# Side-chain replacements in a nanobody against thioredoxin

The nanobody covers a patch of thioredoxin around its redox-active WCGPC motif. An exposed tryptophan and neighboring loops offer nonpolar surface and open backbone, with polar and acidic side chains at the margins.

Target sequence: MATTRQFSSFSDLLATTDKPLLVDFYADWCGPCRMMAPILEQVKKHLKSEVEVVKIDSERYPQLSSQYHVQALPTLILFHRGREVQRWEGVQPPEVLIDAIRRL

Starting nanobody: QVQLQESGGGLVQAGGSLRLSCAASGRTFSIYVVGWFRQAPGTEREFVAAIDWNSGSTYYADSVKGRFTISIDKAKNTVYLQMNSLKPEDTAVYYCAAYVYLTRYVLYAYWGQGTQVTVSS

In silico complex, binder last:
């Protein structure tokens, strides 16, 4: 709820953040998406200020899902310096996400 | 591996009703959720409604709550969108999408071809 963002607000976030940005595209009806919540908390706990984590509700903001060609849920996209650097479809273990962020 | 065909679109006067159908075929046992989306010319695609294939739990966009009802007939592998109190702003091509388990960890969307709904004033 608090992580739901307006379309222009997300574009501004991409333009202004220097640290890695991990974006989780989800929907409330998506069972596998619920598995990502505790995983993302582990990622945030481990990396703290090294990463920004944002969740995007595909139900409320389908235009962002369309813009980034999201066809599967959950979809995680890692941005760095305003550019997409990696994406994953489906639930990922925290180690995969942490390792990808650390390689930046 | 899931094919979807929408039907039931057409021209209707404001205040009227239409029922859209989304018939699914292929590997329908793998369907998790079916949703309806719409797109008017010059606009981005918009979520309308979704239904959990097995539980029947429903989800609606705020713009259609109280006017549209999504339902399922599993014996016919068909999802319906009952659209009441239609407004000109409901004019769009309506698409159904089926979200299908590829693995226990990922849902993939298959899309229909769309059906036109036109609401005249």
């Amino acid at each position: 709820m608090a992580t739901t963002r307006q379309f222009s607000s997300f574009s501004d976030l991409l333009a202004t953040t220097d640290k890695p940005l991990l974006v989780d595209f989800y929907a409330d009806w998506c069972g596998p998406c619920r598995m990502m919540a505790p995983i993302l908390e582990q990622v945030k706990k481990h990396l703290k200020s090294e990463v920004e984590v944002v969740k995007i509700d595909s139900e409320r903001y389908p235009q962002l899902s369309s813009q980034y060609h999201v066809q599967a849920l959950p979809t995680l996209i890692l941005f760095h310096r305003g550019r997409e650097v990696q994406r994953w479809e489906g639930v990922q273990p925290p180690e995969v996400l942490i390792d990808a962020i650390r390689r930046l | 591996q899931v094919q979807l065909q929408e039907s039931g679109g057409g021209l209707v006067q404001a205040g009227g009703s239409l029922r859209l159908s989304c018939a699914a075929s292929g590997r329908t046992f793998s369907i998790y959720v079916v949703g309806w989306f719409r797109q008017a010319p010059g606009t981005e695609r918009e979520f309308v409604a979704a239904i959990d294939w097995n539980s029947g739990s429903t989800y609606y966009a705020d713009s259609v709550k109280g006017r549209f009802t999504i339902s399922i007939d599993k014996a016919k592998n068909t999802v319906y969108l009952q659209m009441n109190s239609l407004k000109p702003e409901d004019t769009a091509v309506y698409y159904c999408a089926a979200y299908v388990y590829l693995t226990r960890y990922v849902l993939y969307a298959y899309w229909g071809q769309g059906t036109q709904v036109t609401v005249s004033s």

All structures and outcomes here come from computational prediction, not experiment. Numbering runs sequentially along each chain, without an antibody scheme. Replacements are always in the binder, and each variant is made from and compared with the reference, the best design so far.

## Y108R

What happens when Y108R puts a positive charge in CDR3? The variant is expected to be a much weaker binder. The tyrosine rests against target Q71 and A72, whereas the arginine variant has no reliable pose. A flexible, charged chain may be a poor substitute for the flat ring here.

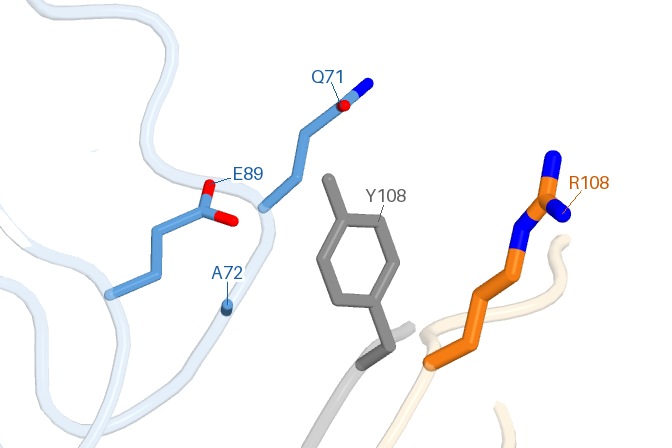
Y108R laid onto the earlier pose near target Q71, A72 and E89, with the old side chain gray, the new one orange and target residues blue. Only one of the repeated predictions is pictured each time, with dashes for its possible hydrogen bonds; only those that persist from model to model count as bonds in the text.

## Y99I

How does Y99I, also in CDR3, fare? Predicted affinity is far lower. The tyrosine touches both W29 and L73 of the target, and without it the binder cannot be placed confidently. Isoleucine is nonpolar but probably too short to span the two.

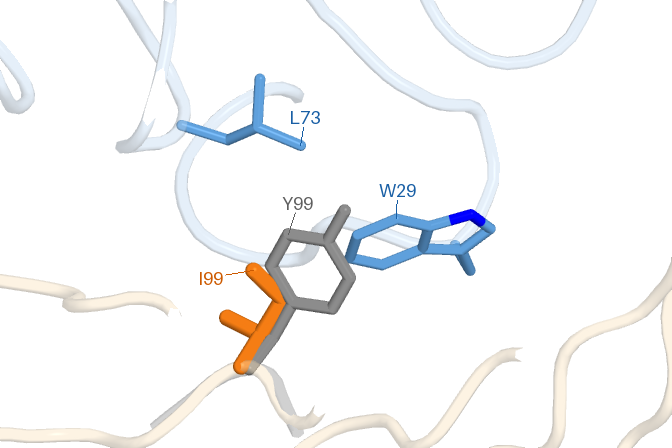
Y99I laid onto the earlier pose, with target W29 and L73.

## V33A

What does shortening a CDR1 side chain with V33A do? Predicted affinity is about the same. Alanine meets target W29 just as valine does, so the extra methyl groups seem dispensable. The reference keeps valine.

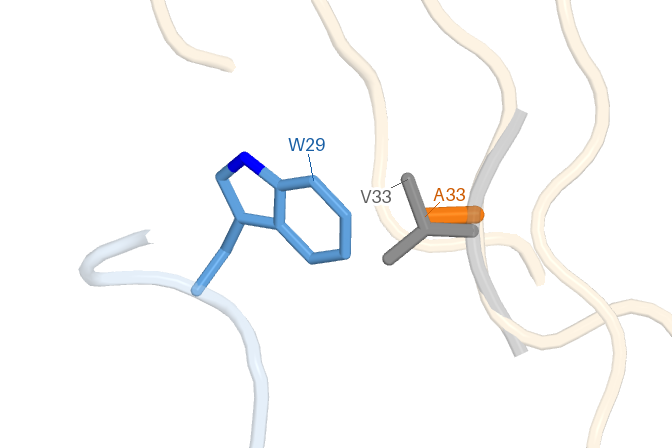
V33A beside target W29.

## Y59R/L107P

What follows from pairing Y59R in CDR2 with L107P in CDR3? This is predicted to diminish binding sharply, and no dependable pose emerges. In the reference, Y59 lies against target W29, while L107 contacts target W29, C30 and P32 and forms a backbone hydrogen bond with L73. Proline lacks the amide hydrogen such pairing often needs, though the lost aromatic ring could also be responsible.

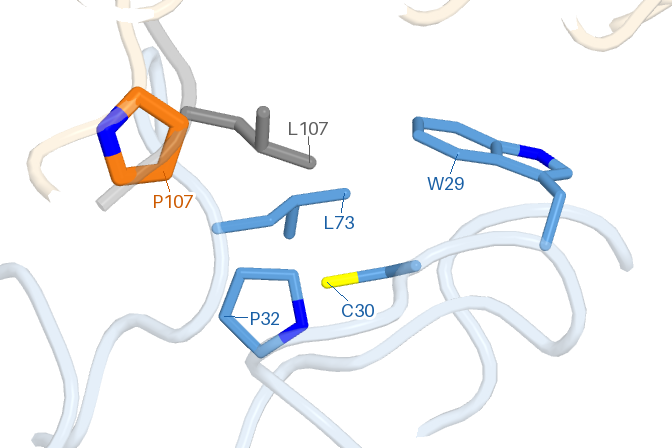
L107P laid onto the earlier pose, with target W29, C30, P32 and L73.

## V33L/V106F

What if two valines grow, through V33L in CDR1 and V106F in CDR3? The pair is computed to be strongly unfavorable. V33 sits against target W29 and V106 against target E89 and G90, but the variant's placement is uncertain. Either larger side chain might crowd its site.

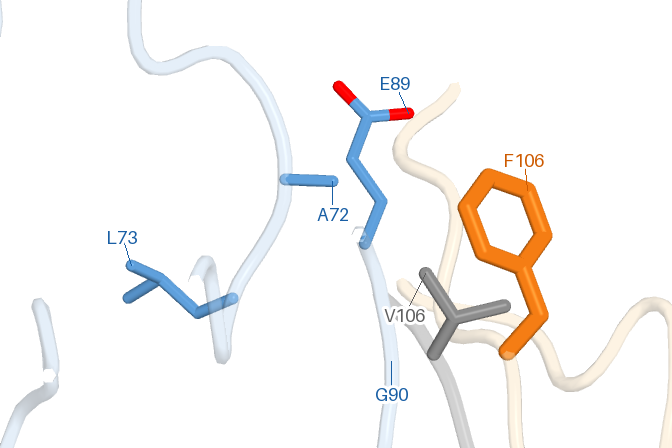
V106F with target A72, L73, E89 and G90.

## V33P/Y105V

How does the binder respond to V33P with Y105V in CDR3? They are expected to hurt considerably, leaving no trustworthy pose. Y105 lies on target M35 and V91 and shares a backbone hydrogen bond with V91. Valine would cover less of that nonpolar surface, and proline may distort CDR1 beside target W29.

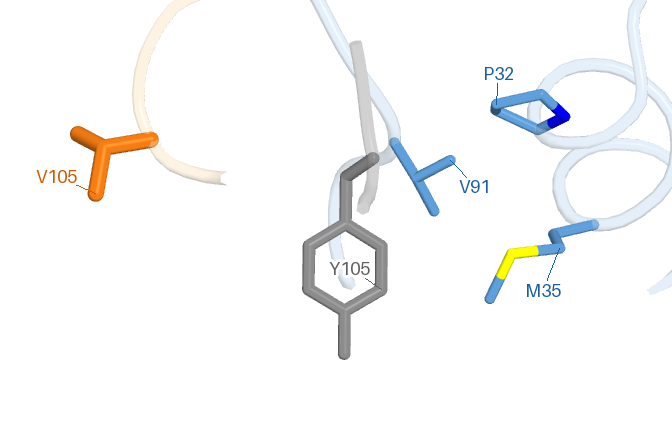
Y105V laid onto the earlier pose, with target P32, M35 and V91.

## Y32M

What is the effect of Y32M in CDR1? Predicted binding is essentially unchanged. The tyrosine leans on target W29 and hydrogen-bonds to its backbone, while methionine only grazes target W29, C30 and G31. The tyrosine stays, though its contacts appear to contribute little in this design.

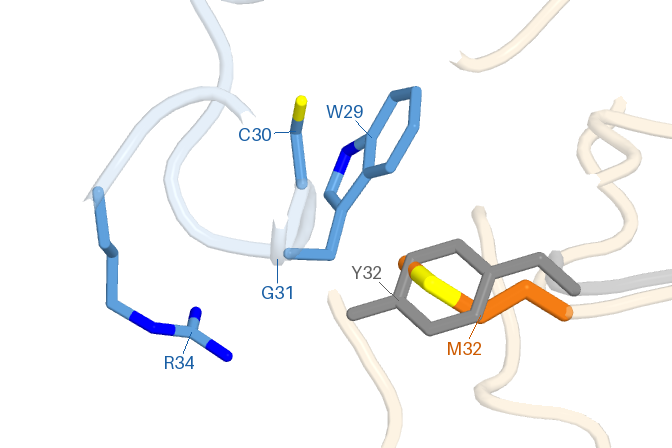
Y32M with target W29, C30, G31 and R34.

## Y101G/L107S/Y108S

What comes of trimming CDR3 with Y101G/L107S/Y108S? The variant is expected to be a far weaker binder and has no convincing pose. It gives up the ring of Y101 on target P32, the leucine over the redox motif, and the ring of Y108 on target Q71 and A72. The combined loss of nonpolar surface is a plausible cause.

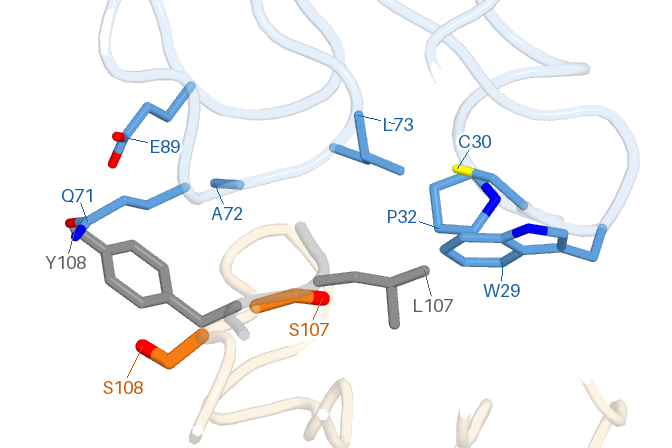
L107S and Y108S laid onto the earlier pose, with target W29, C30, P32, Q71, A72, L73 and E89.

## Y32F/R104I/L107W

And Y32F/R104I/L107W, which makes CDR1 and CDR3 more hydrophobic? Predicted affinity falls steeply, and the pose becomes unreliable. Y32F removes the hydroxyl available to bond with the backbone of target W29, and R104 only brushes target P32. Since Y32M is tolerated, an oversized tryptophan in the leucine's place is the likelier culprit, though it is not tested alone.

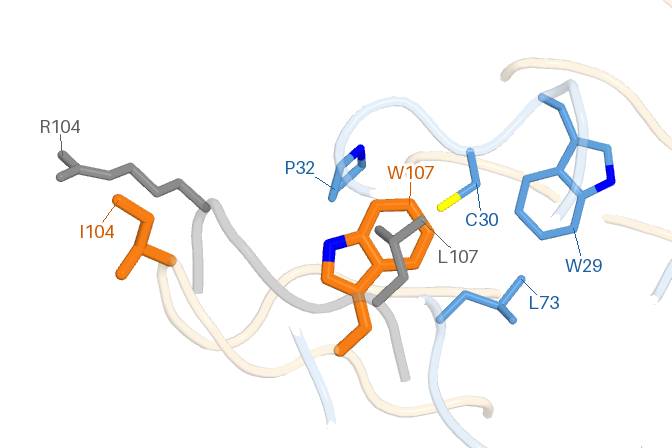
L107W and R104I laid onto the earlier pose, with target W29, C30, P32 and L73.

## A109I

What does a larger CDR3 side chain do in A109I? It is predicted to boost binding greatly. Alanine offers only a backbone hydrogen bond with target Q71. Isoleucine keeps that bond and also nestles against target Q71 and A72, apparently filling unused space, and its branched shape may suit an extended backbone. This variant becomes the reference.

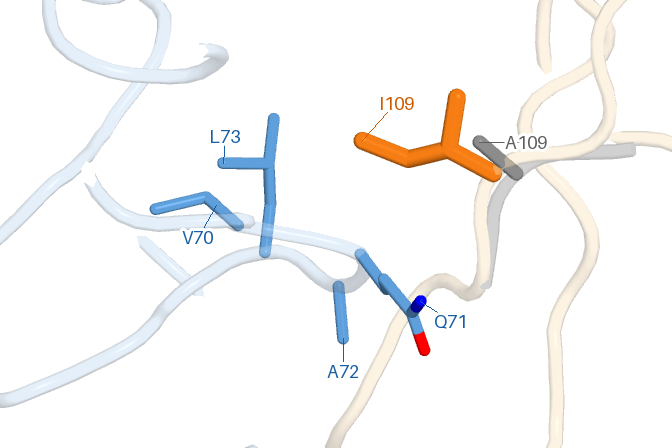
A109I with target V70, Q71, A72 and L73.

## L107I/I109F

How does L107I/I109F play out in CDR3? It is computed to be highly unfavorable, with no well-defined pose. Both positions pair with target backbone, at L73 and Q71 respectively, while their side chains fit against the surface. The replacements remain nonpolar, which suggests that shape matters at one or both sites.

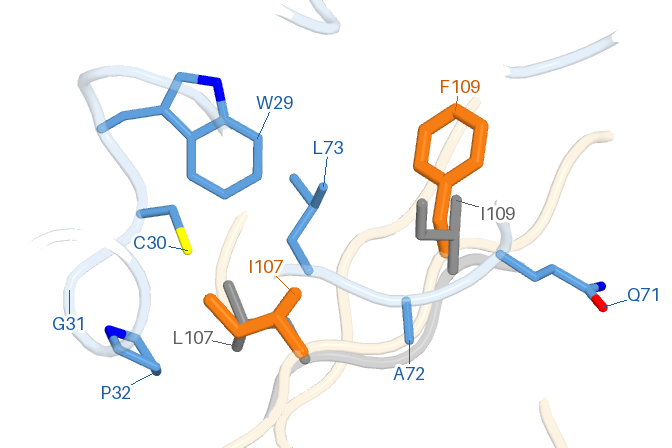
L107I and I109F with target W29, C30, G31, P32, Q71, A72 and L73.

## V33A/D52L

What happens when V33A is joined by D52L in CDR2? The pair is expected to help. Aspartate makes no lasting target contact, but leucine reaches target W29, which A33 still touches. Binder Y32 also gains a hydrogen bond to the backbone of target G31.

V33A alone was neutral earlier, so nonpolar leucine beside the indole ring probably drives the gain, although alanine may make room for it. Both enter the reference.

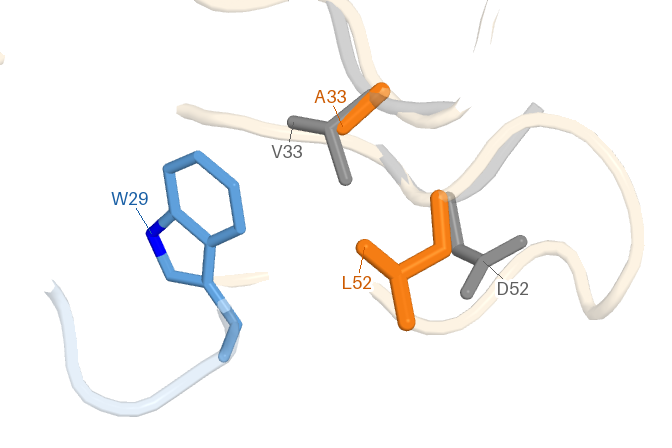
V33A and D52L around target W29.

## Y32V/Y99S/Y101W

What about exchanging three tyrosines through Y32V/Y99S/Y101W? Predicted affinity is much lower, and the binder finds no secure placement. In the reference, Y32 bonds to the backbone of target W29 and G31, Y99 touches target W29 and L73, and Y101 covers target P32. Losing the ring at 99 may suffice, as Y99I suggests, but the effects are not separated.

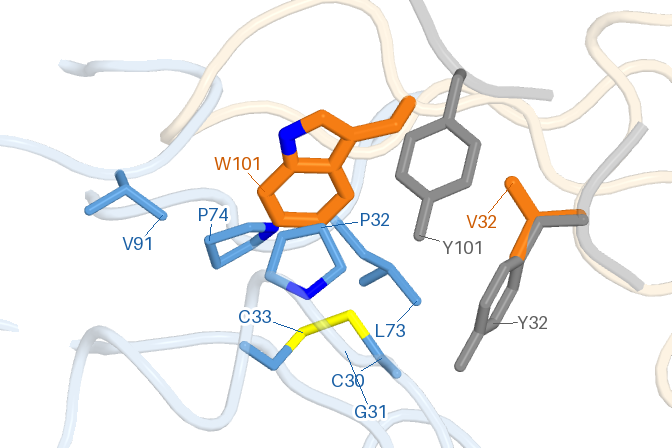
Y32V and Y101W laid onto the earlier pose, with target C30, G31, P32, C33, L73, P74 and V91.

## Y108R

How does Y108R behave in the present reference? It is computed to be roughly neutral and is not kept. The tyrosine now contacts target A72 and E89 and hydrogen-bonds to E89, whereas arginine merely skims target Q71 and A72. The contacts do not explain this tolerance; perhaps I109 and L52 now hold the binder well enough without the ring.

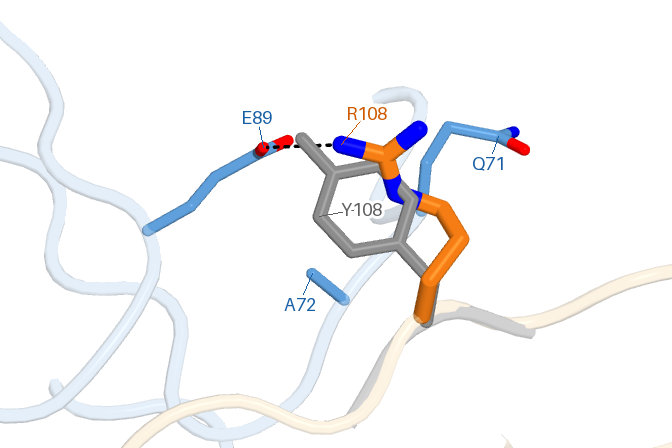
Y108R with target Q71, A72 and E89.

## A33M/V106W

What results from A33M in CDR1 with V106W in CDR3? They are expected to hurt badly, and the pose is again uncertain. As with V33L/V106F, compact residues facing target W29 and the E89–G90 stretch become bulky. At least one site probably lacks room.

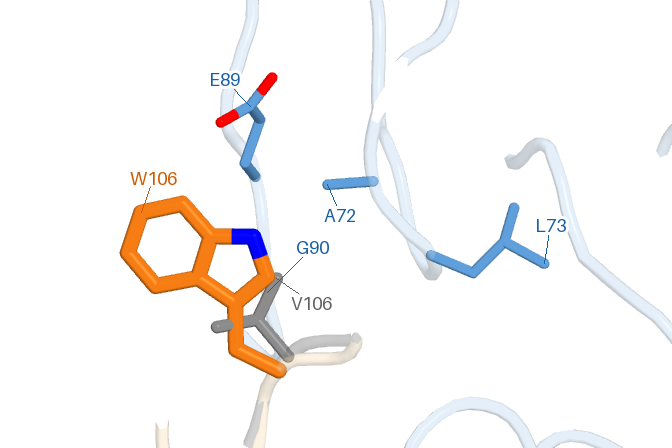
V106W with target A72, L73, E89 and G90.

## R104P

What does a proline do in CDR3 with R104P? Predicted affinity hardly moves. Arginine only brushes target P32 and M35, and proline only P32, so little seems at stake. The reference keeps arginine.

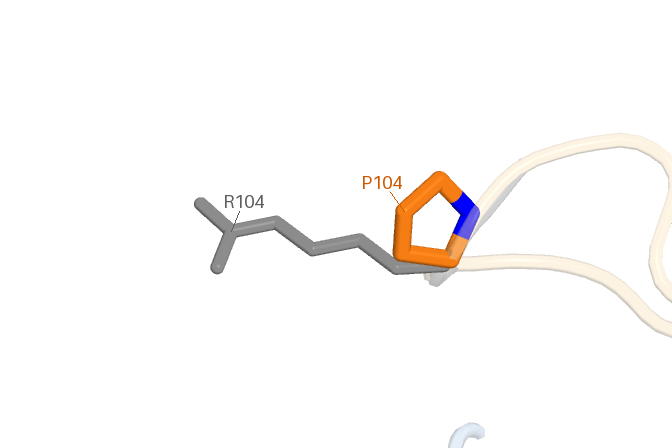
Close-up of R104P, with no target residue near enough to draw.

## F29S/R104P

Does adding F29S in CDR1 to R104P change the picture? Predicted binding again stays level. Neither phenylalanine nor serine at binder position 29 touches the target steadily, and P104 remains marginal beside target P32. Neither replacement is carried forward.

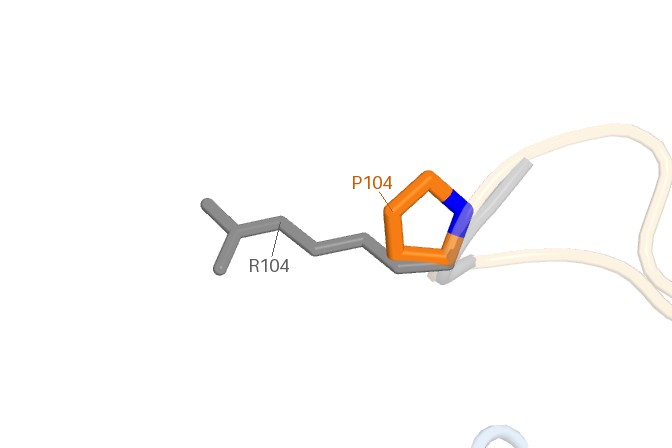
R104P in the double variant, with no target residue near enough to draw.

## Y101E/L102R/Y108R

What do three charges in CDR3, Y101E/L102R/Y108R, bring? The variant is expected to be a stronger binder and becomes the reference. Position 101 loses its contact with target P32, and position 102 has no steady contact before or after. R108 now forms a salt bridge with target E89, replacing the tyrosine's hydrogen bond.

That charge pairing may contribute, but Y108R alone gave neither the bridge nor a gain. The credit belongs to the combination.

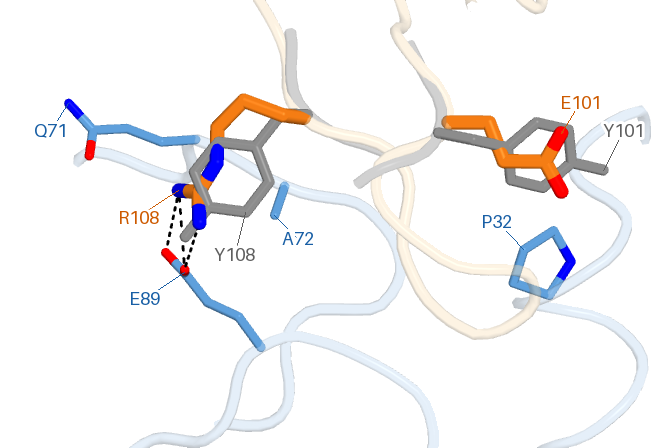
Y108R and Y101E with target P32, Q71, A72 and E89.

## The resulting design

The best design overall carries V33A/D52L/Y101E/L102R/Y108R/A109I. Its interface is modelled with confidence, and its predicted affinity is far higher than at the start.

Final sequence: QVQLQESGGGLVQAGGSLRLSCAASGRTFSIYAVGWFRQAPGTEREFVAAILWNSGSTYYADSVKGRFTISIDKAKNTVYLQMNSLKPEDTAVYYCAAYVERTRYVLRIYWGQGTQVTVSS

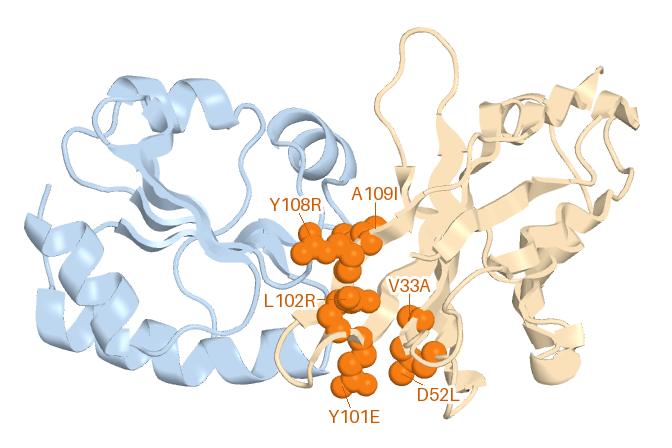
The final complex, with the target pale blue, the binder pale orange and side chains that differ from the start as orange spheres.

## What thioredoxin wants from a binder

The predictions favor a CDR3 that pairs with target backbone: binder Y105 with V91, L107 with L73, and I109 with Q71. Isoleucine at 109 gives the clearest single gain. Tyrosine at 105 and leucine at 107 are worth keeping, although they were only changed alongside other positions.

Around target W29, the predictions favor tyrosine at binder 99, a small residue at 33 and leucine at 52, with Y32 and Y59 completing the cluster. Arginine at 108 can pair with target E89, but is favored only in company with E101 and R102. Framework F37, F47 and E44 touch target P62, E59 and Q63 respectively and remain untested, while binder positions 29 and 104 appear permissive.

The changes to avoid, by these predictions, are removing the ring at 99, enlarging 33 and 106 together, and reshaping the side chain at 107.